A glutamine on a helix of the bacterial ribonuclease VapC lies at the center of the site addressed by this antibody Fv, with hydrophobic side chains beside it and acidic ones around the rim. Every effect on binding described here is a prediction drawn from computed structures, and none is measured.

Target sequence: MSHCVLDCSAALSWVLPGESDAATDALLDTVAAAGAVAPALWPFEVANVLLMAERRGRIMPAERQQALVLLGELQIHIDGQAVARAWTDTLALAQVHRLTVYDASYLELAVRLGLPLASRDMELRSAASACGVSLSI

Starting Fv, numbered sequentially along each chain: VH: QVQLVQSGAEVKKPGASVKVSCKAFGYTSRLDYIHWVRQAPGQGLEWVGWILPRIGITRYAQKFQGRVTMTRDTSISTAYMELSRLRSDDTAVYYCARTDLFSTPKMDSWGQGTMVTVSS VL: DIQMTQSPSSVSASVGDRVTIACQASQYIGSLLNWYQQRPGKAPQLLIYAATSLESGVPSRFSGSGSGTDFTLTINSLQPEDFATYYCQQYMLSIYTFGGGTKLEIK

Folding the sequences together gives this model.
């Protein structure tokens, strides 16, 4: 059983310089042992943030490659139902909580699976708290 | 500076296994990779694989897949390489070396090497 | 796996000479290449990383060049302490391969 729904911001804290702290390090240890789940959007968001970091000179191509290798070795399972819910439950949660539909896909997954949502995005964390699925990181 | 200290020399018979240790001292990054690189007498360097000790993930060179196992004990800052079904051509010095996730991959610290001799 | 071909396998040169060592990858690796020096009986030591970047504490007479598949280590004004074997090493997709080595003997 997966430990949490994993937001892109939480995963990137492990692999981008200067973004980790004690809470995100503890999360890495737990995800490495117990796994996590993410919506289908997650791998695209991760790849894009790392590519933009490289283009801005924050990281080198080798560092992007190494980050993706690390993340690819973790047991992060892509949920198969998120796409089907994009125009129904996910859209409704986006409206109610004033989120983008992209962010709401993480919230929908957390609510549907009864798992805590690991995120560093303040608006998403606030919505997760309102739904009783927040994870402090 | 990181210092890597390896276990002592080993003499083994063909078909046995060997387990070499690599202990890290001094400053270490949260996400250091520990590599194992071997060198047969008079020969070049050969990469065996790496482990990321913090979380235990590994990657092995294809040649060693199925014979090598890399492990760690984070409580004593030690990585291990175990090579099974030893053959005489596994006789080599086995080095550990480190790279850091947060910088361009470079093996900037090396252990002193562990001689493993496989003879009948 | 990506093969790394080093040439020459050995070279003899005099103190003060300029020496070049070549390394060729079997496929495109960009700048994902390091150079190491190994003195007899010692562990290897990093000289150059990311094809061209000099490691801290390495004398400026060492330089690296190239990208893609063809790389060169150059030693200007060879010194007696440069007697060693030199290895290139690629790390594309976090899989590591060393070249066969170039033994530098000083006359």
């Amino acid at each position: 059983m997966s430990h949490c729904v994993l937001d892109c911001s939480a995963a990137l804290s492990w692999v981008l310089p200067g973004e980790s702290d004690a809470a995100t390090d503890a999360l890495l240890d737990t995800v490495a042992a117990a796994g996590a789940v993410a919506p289908a959007l997650w791998p695209f968001e991760v790849a894009n943030v790392l590519l933009m970091a490289e283009r801005r000179g924050r990281i080198m191509p080798a560092e992007r490659q190494q980050a993706l290798v690390l993340l690819g070795e973790l047991q992060i399972h892509i949920d198969g139902q998120a796409v089907a819910r994009a125009w129904t439950d996910t859209l409704a949660l986006a409206q109610v909580h004033r989120l983008t539909v992209y962010d709401a896909s993480y919230l929908e997954l957390a609510v549907r699976l009864g798992l805590p949502l690991a995120s560093r995005d303040m608006e998403l964390r606030s919505a997760a708290s309102a739904c009783g699925v927040s994870l402090s990181i | 500076q990181v210092q890597l200290v390896q276990s002592g020399a080993e003499v083994k018979k063909p078909g046995a296994s060997v387990k070499v240790s690599c202990k890290a001292f001094g400053y270490t990054s949260r996400l250091d990779y520990i590599h194992w690189v071997r060198q047969a007498p008079g020969q070049g360097l050969e990469w065996v694989g790496w482990i990321l000790p913090r979380i235990g993930i590994t990657r092995y060179a294809q040649k060693f897949q199925g014979r090598v196992t890399m492990t760690r004990d984070t409580s004593i800052s030690t990585a291990y390489m175990e090579l099974s079904r030893l053959r005489s051509d596994d006789t080599a010095v086995y080095y550990c070396a480190r790279t850091d996730l947060f910088s361009t991959p470079k093996m900037d610290s090396w252990g002193q090497g562990t001689m493993v001799t496989v003879s009948s | 796996d990506i093969q790394m071909t080093q040439s020459p396998s050995s070279v003899s040169a005099s103190v003060g000479d300029r020496v070049t060592i070549a390394c060729q990858a079997s496929q495109y690796i960009g700048s994902l290449l390091n150079w190491y020096q190994q003195r007899p009986g010692k562990a290897p030591q990093l000289l150059i990383y990311a094809a061209t970047s000099l490691e801290s504490g390495v004398p400026s007479r060492f330089s690296g060049s190239g990208s893609g598949t063809d790389f060169t280590l150059t030693i200007n004004s060879l010194q007696p302490e440069d007697f060693a074997t030199y290895y290139c090493q690629q790390y594309m997709l976090s899989i590591y391969t060393f070249g066969g080595g170039t033994k530098l003997e000083i006359k």

In the starting design, CDR-H3 meets that glutamine, target Gln66, and reaches target Val15, Leu16 and Pro17. CDR-H2 covers target Leu28, Ala32 and Leu70, while the light chain lies along target Ala62, Gln65 and Val69.

The heavy-chain Tyr33His mutant is predicted to bind much more weakly than the start. In CDR-H1, the tyrosine only grazes target Gln66 and Leu70, yet with histidine no reliable complex is obtained. Such light contacts do not explain the loss, though the larger ring may support the neighboring loops.

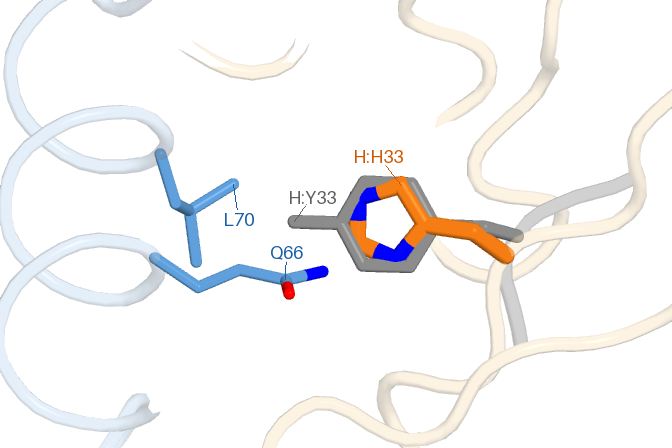
Heavy-chain Tyr33His, with the old side chain in gray, the new one in orange, and target Gln66 and Leu70 in blue. Only one of the repeated predictions is pictured each time, with dashes for its possible hydrogen bonds; some don't hold up in repeat predictions, and the text doesn't count them.

Heavy-chain Leu52Gln/Arg54Tyr is predicted to weaken binding greatly, so the start remains the running best. In CDR-H2, the leucine rests against target Leu70 and the arginine forms a salt bridge with target Asp29. The mutant cannot be placed on the target with confidence. Losing the hydrophobic contact, the charge pair or both could be responsible.

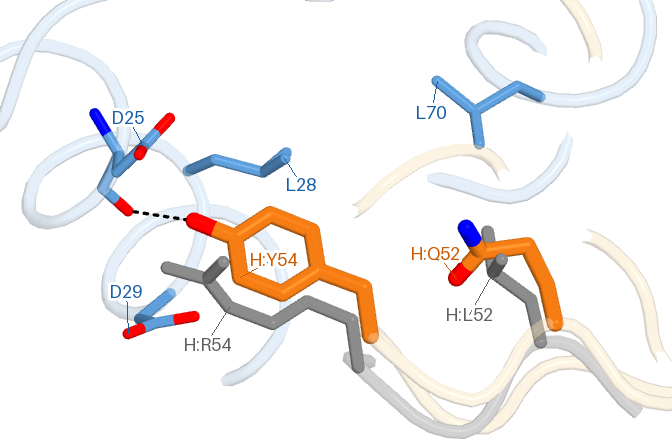
Heavy-chain Leu52Gln/Arg54Tyr with target Asp25, Leu28, Asp29 and Leu70.

With heavy-chain Thr104Ser, predicted binding is stronger, and the edit is carried forward. Both residues make a backbone hydrogen bond from CDR-H3 to target Glu63, so the contacts leave the gain unexplained. Serine keeps the hydroxyl but lacks the methyl branch, which may let the loop settle more easily.

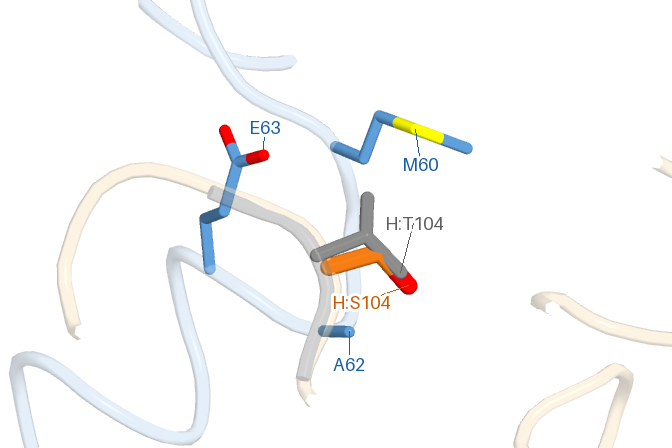
Heavy-chain Thr104Ser with target Met60, Ala62 and Glu63.

Light-chain Tyr91His/Met92Leu is predicted to strengthen binding markedly, and both CDR-L3 edits join the running best. The tyrosine lies against target Ala62 and makes a backbone hydrogen bond to target Gln65, whereas histidine only brushes them. Methionine and leucine alike skim target Gln65, and heavy-chain Ser104 loses its bond to target Glu63. These sparser contacts do not account for the gain, and neither edit can be credited alone.

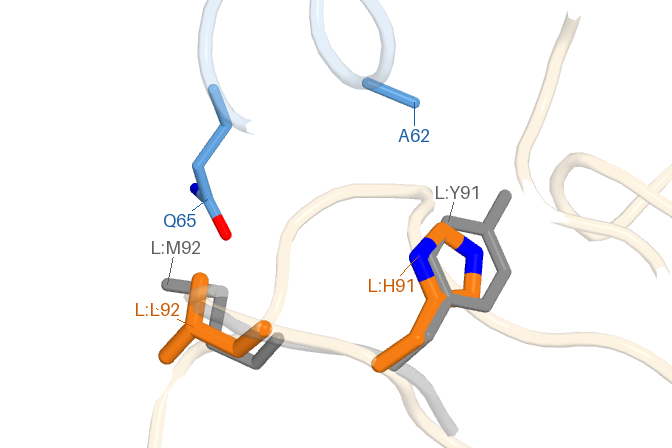
Light-chain Tyr91His/Met92Leu with target Ala62 and Gln65.

For heavy-chain Leu31Glu/Ile55Val, predicted binding is much weaker. The CDR-H1 leucine lightly touches target Trp14, Leu28 and Leu70, while glutamate holds no stable contact. In CDR-H2, valine preserves the packing against target Leu28 and Ala32, and heavy-chain Arg54 adds a hydrogen bond to the backbone of target Asp25. A charge beside a hydrophobic patch is a plausible cost, although the smaller valine may contribute.

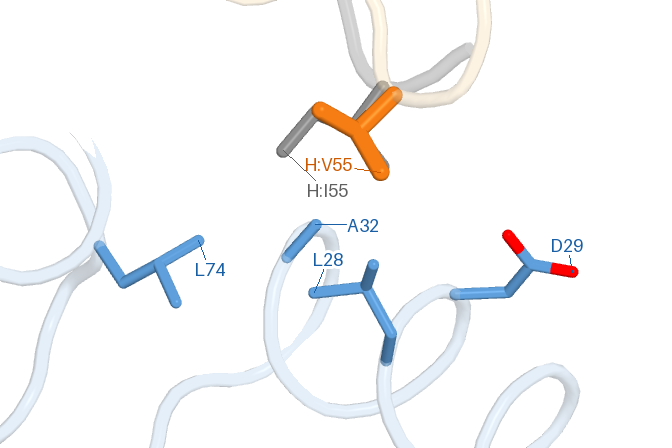
Heavy-chain Ile55Val with target Leu28, Asp29, Ala32 and Leu74.

Combining heavy-chain Arg30Ile with light-chain Leu93Asp is predicted to weaken binding sharply. The CDR-H1 arginine hydrogen-bonds to target Ser20 and lies against target Asp25 in a salt bridge; isoleucine retains only a glancing contact with that aspartate. In CDR-L3, the new aspartate keeps the backbone bond to target Gln65 but gives up the leucine's packing there. Heavy-chain Leu52 also loses its packing against target Leu70, so the cost may be spread across the interface.

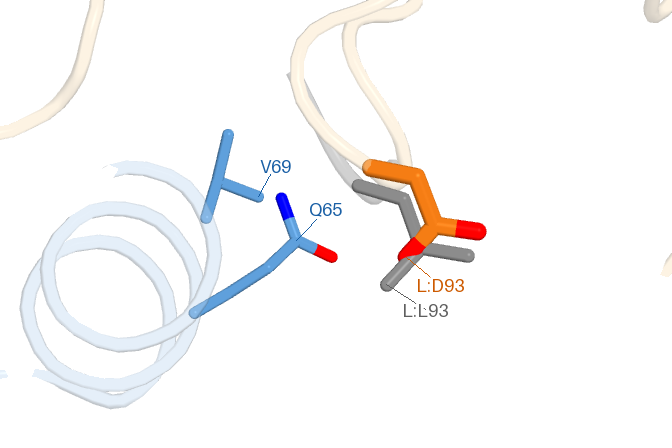
Light-chain Leu93Asp with target Gln65 and Val69.

Light-chain Ser94Phe makes predicted binding much weaker. The CDR-L3 serine sits against target Val69, and phenylalanine reaches target Gln66 as well. Heavy-chain Ser104 regains its bond to target Glu63, but light-chain Leu93 no longer packs against target Gln65. The ring may crowd a space better suited to a small residue.

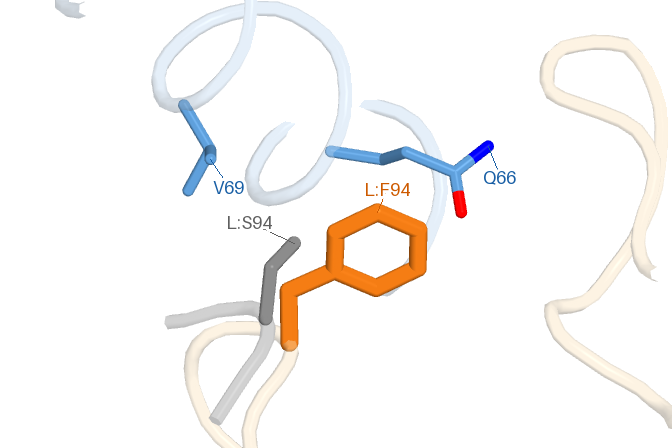
Light-chain Ser94Phe with target Gln66 and Val69.

The mutant pairing heavy-chain Ser103Met with light-chain Tyr96Ile is predicted to bind far more weakly. The CDR-H3 serine and CDR-L3 tyrosine both graze target Gln66; neither replacement does, though methionine keeps a faint contact with target Glu63. Heavy-chain Asp100 and Leu101 lose their backbone bonds to target Gln66, and the leucine also loses its packing against target Leu70. One or both original residues may therefore help position CDR-H3.

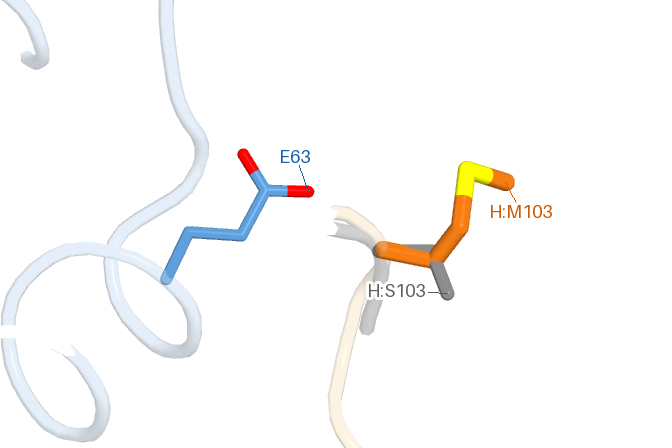
Heavy-chain Ser103Met with target Glu63.

Heavy-chain Leu101Gln/Ser104Leu, in CDR-H3, is predicted to weaken binding greatly. Glutamine retains the backbone bond to target Gln66 and the packing against target Gln66 and Leu70, but loses target Val15. The new leucine meets target Met60, where serine only skims target Ala62 and Glu63, and heavy-chain Phe102 gains target Trp14. These additions may be outweighed by a polar amide in a hydrophobic setting or by extra bulk in the loop.

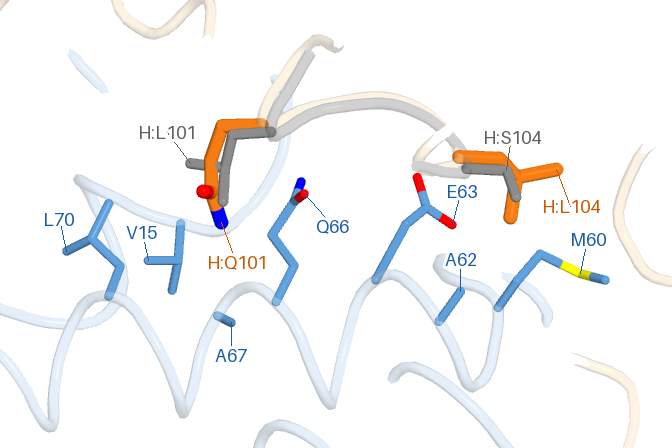
Heavy-chain Leu101Gln/Ser104Leu with target Val15, Met60, Glu63, Gln66 and Leu70.

With heavy-chain Leu31Ala/Leu101Thr, predicted binding is weaker. Alanine has no lasting target contact, and threonine keeps the backbone bond to target Gln66 while losing the packing against target Val15, Gln66 and Leu70. Heavy-chain Phe102 picks up target Trp14 and heavy-chain Ser104 bonds to target Glu63, apparently too little to replace the lost hydrophobic surface.

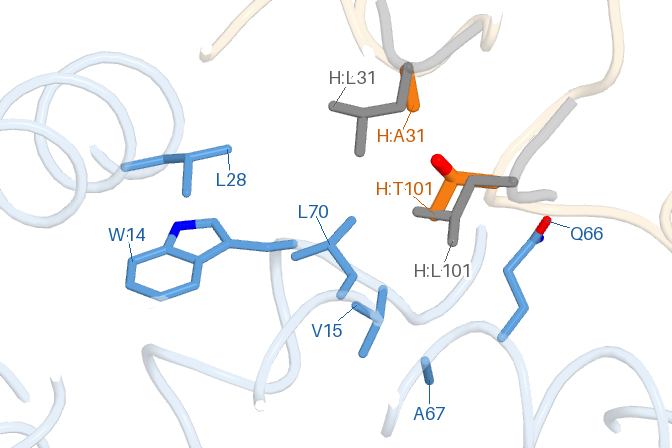
Heavy-chain Leu31Ala/Leu101Thr with target Trp14, Val15, Leu28, Gln66 and Leu70.

Heavy-chain Leu31Asp/Phe102Trp is predicted to weaken binding. Tryptophan keeps the phenylalanine's contacts with target Val15, Leu16 and Pro17 and adds target Trp14, while aspartate makes no persistent contact. Heavy-chain Arg54 and Ser104 gain hydrogen bonds to target Asp25 and Glu63, respectively. A carboxylate beside the hydrophobic patch may be the liability, but the effect of tryptophan alone is unknown.

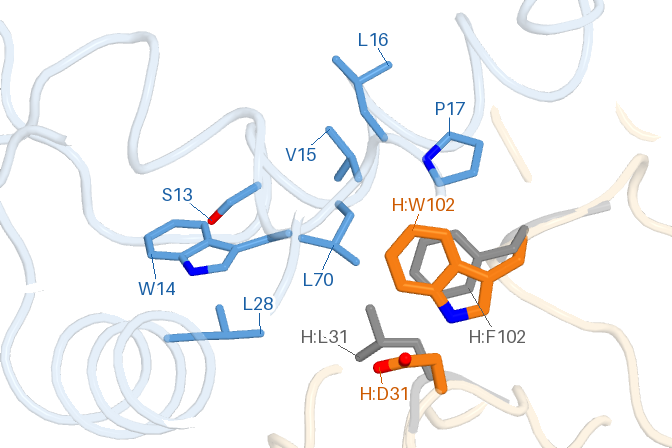
Heavy-chain Leu31Asp/Phe102Trp with target Trp14, Val15, Leu16, Pro17 and Leu28.

For light-chain Leu32Phe/Ser53Arg, predicted binding is stronger, and this mutant becomes the running best. In CDR-L1, phenylalanine extends the leucine's contact with target Ala62 to target Pro61 and Gln65. In CDR-L2, arginine reaches target Met60, where serine has no stable partner. Heavy-chain Ser103 and Ser104 gain backbone bonds to target Gln66 and Glu63, respectively, although light-chain Leu93 loses its packing against target Gln65. Broader coverage of this end of the helix probably helps, but the share of each edit is unresolved.

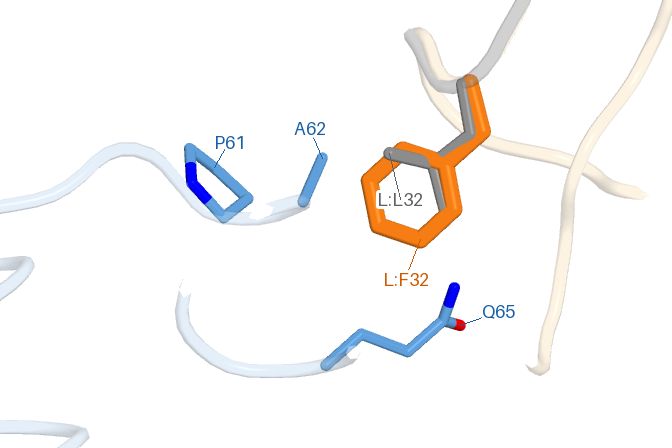
Light-chain Leu32Phe with target Pro61, Ala62 and Gln65.

Heavy-chain Leu52Ile leaves predicted binding about the same and is not retained. Either isomer rests against target Leu70. Heavy-chain Leu31 and light-chain Leu93 gain packing against target Leu28 and Gln65, respectively, while heavy-chain Ser103 and light-chain His91 lose the backbone bonds they make to target Gln66 and Gln65 in the running best. These shifts may roughly cancel.

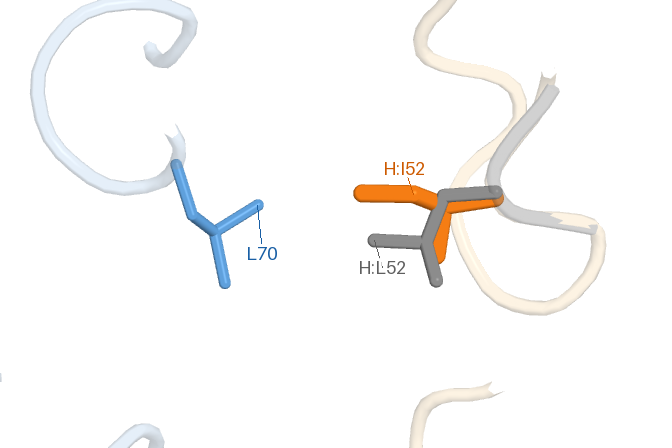
Heavy-chain Leu52Ile with target Leu70.

The heavy-chain Arg30Pro/Ser104Asp mutant is predicted to bind more weakly. Proline gives up the arginine's interactions with target Ser20 and Asp25. The new aspartate loses the backbone bond to target Glu63 and only brushes target Met60, Ala62 and Glu63. Both the missing salt bridge and repulsion from the glutamate could contribute.

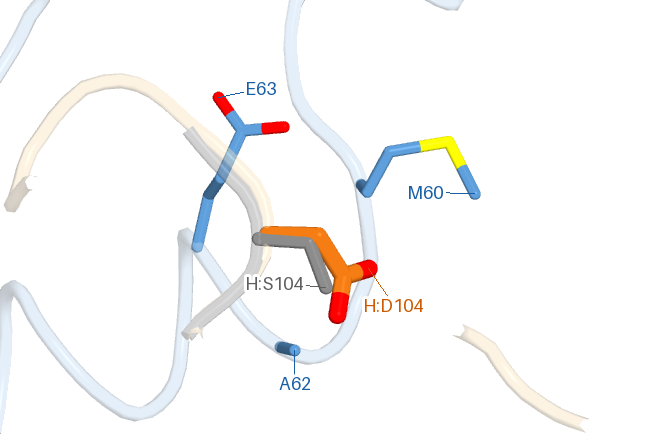
Heavy-chain Ser104Asp with target Met60, Ala62 and Glu63.

Heavy-chain Arg30Ser/Leu31Thr is predicted to weaken binding. Neither shorter side chain stays in contact with the target, so the polar links to target Ser20 and Asp25 disappear, along with the light touch on target Trp14, Leu28 and Leu70. A new hydrogen bond from heavy-chain Arg54 to the backbone of target Asp25 seems insufficient to compensate.

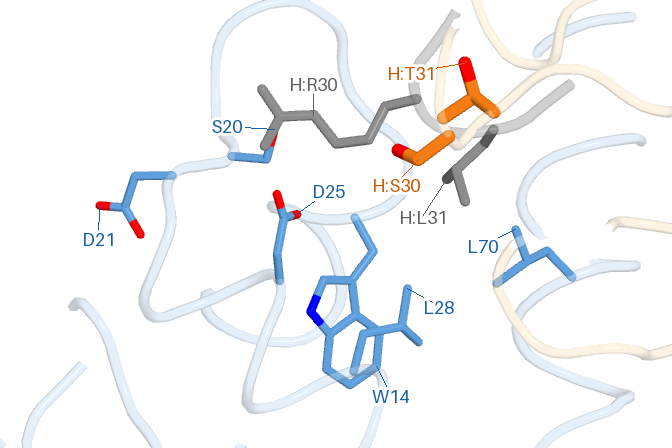
Heavy-chain Arg30Ser/Leu31Thr with target Trp14, Ser20, Asp25, Leu28 and Leu70.

With light-chain Arg53Ile/Leu93His, predicted binding is essentially unchanged, and the running best stands. Isoleucine only grazes target Met60, where arginine packs, and histidine preserves the leucine's backbone bond to target Gln65. Heavy-chain Ser104 loses its bond to target Glu63. Both edited positions appear tolerant, unless opposing effects mask each other.

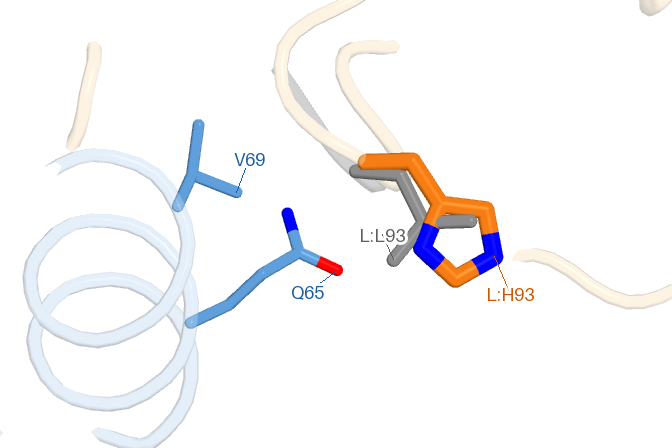
Light-chain Leu93His with target Gln65 and Val69.

The best design overall carries heavy-chain Thr104Ser and light-chain Leu32Phe/Ser53Arg/Tyr91His/Met92Leu. Its predicted binding is much stronger than that of the start, and its interface is modeled with confidence.

Final sequence: VH: QVQLVQSGAEVKKPGASVKVSCKAFGYTSRLDYIHWVRQAPGQGLEWVGWILPRIGITRYAQKFQGRVTMTRDTSISTAYMELSRLRSDDTAVYYCARTDLFSSPKMDSWGQGTMVTVSS VL: DIQMTQSPSSVSASVGDRVTIACQASQYIGSFLNWYQQRPGKAPQLLIYAATRLESGVPSRFSGSGSGTDFTLTINSLQPEDFATYYCQQHLLSIYTFGGGTKLEIK

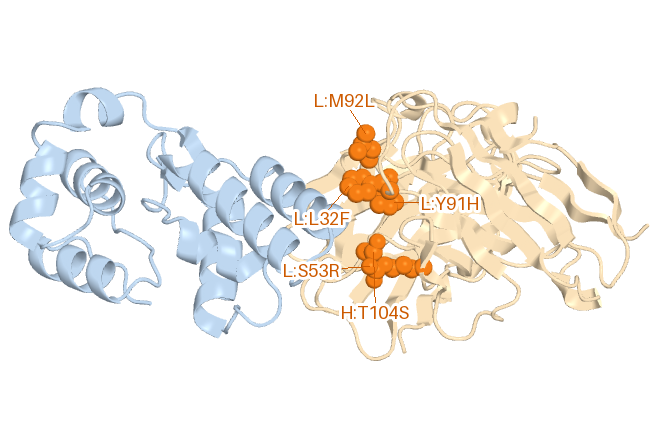
The final complex, with the target in pale blue, the binder in pale orange, and side chains that differ from the start as orange spheres.

The predictions favor a binder whose CDR-H3 backbone hydrogen-bonds to target Gln66, with hydrophobic side chains around it. Heavy-chain Leu101 and Phe102 cover target Val15 through Pro17 and Leu70, leucine or isoleucine serves at heavy-chain position 52, and heavy-chain Ile55 meets target Leu28 and Ala32. At the rim, heavy-chain Arg30, Arg54 and Arg59 pair with target Asp25, Asp29 and Glu73. Tyrosine is preferred at heavy-chain position 33 and serine at heavy-chain position 104. Light-chain His91 with Leu92, and light-chain Phe32 with Arg53, are favored as pairs, though that arginine appears replaceable.

The models disfavor a bulky ring at light-chain position 94. Less certainly, because the edits come in pairs, they argue against removing heavy-chain Arg30 or Arg54, placing small or polar residues at heavy-chain positions 31 and 101, and disturbing heavy-chain Ser103 and light-chain Tyr96 beside target Gln66. Added contacts alone do not ensure stronger predicted binding.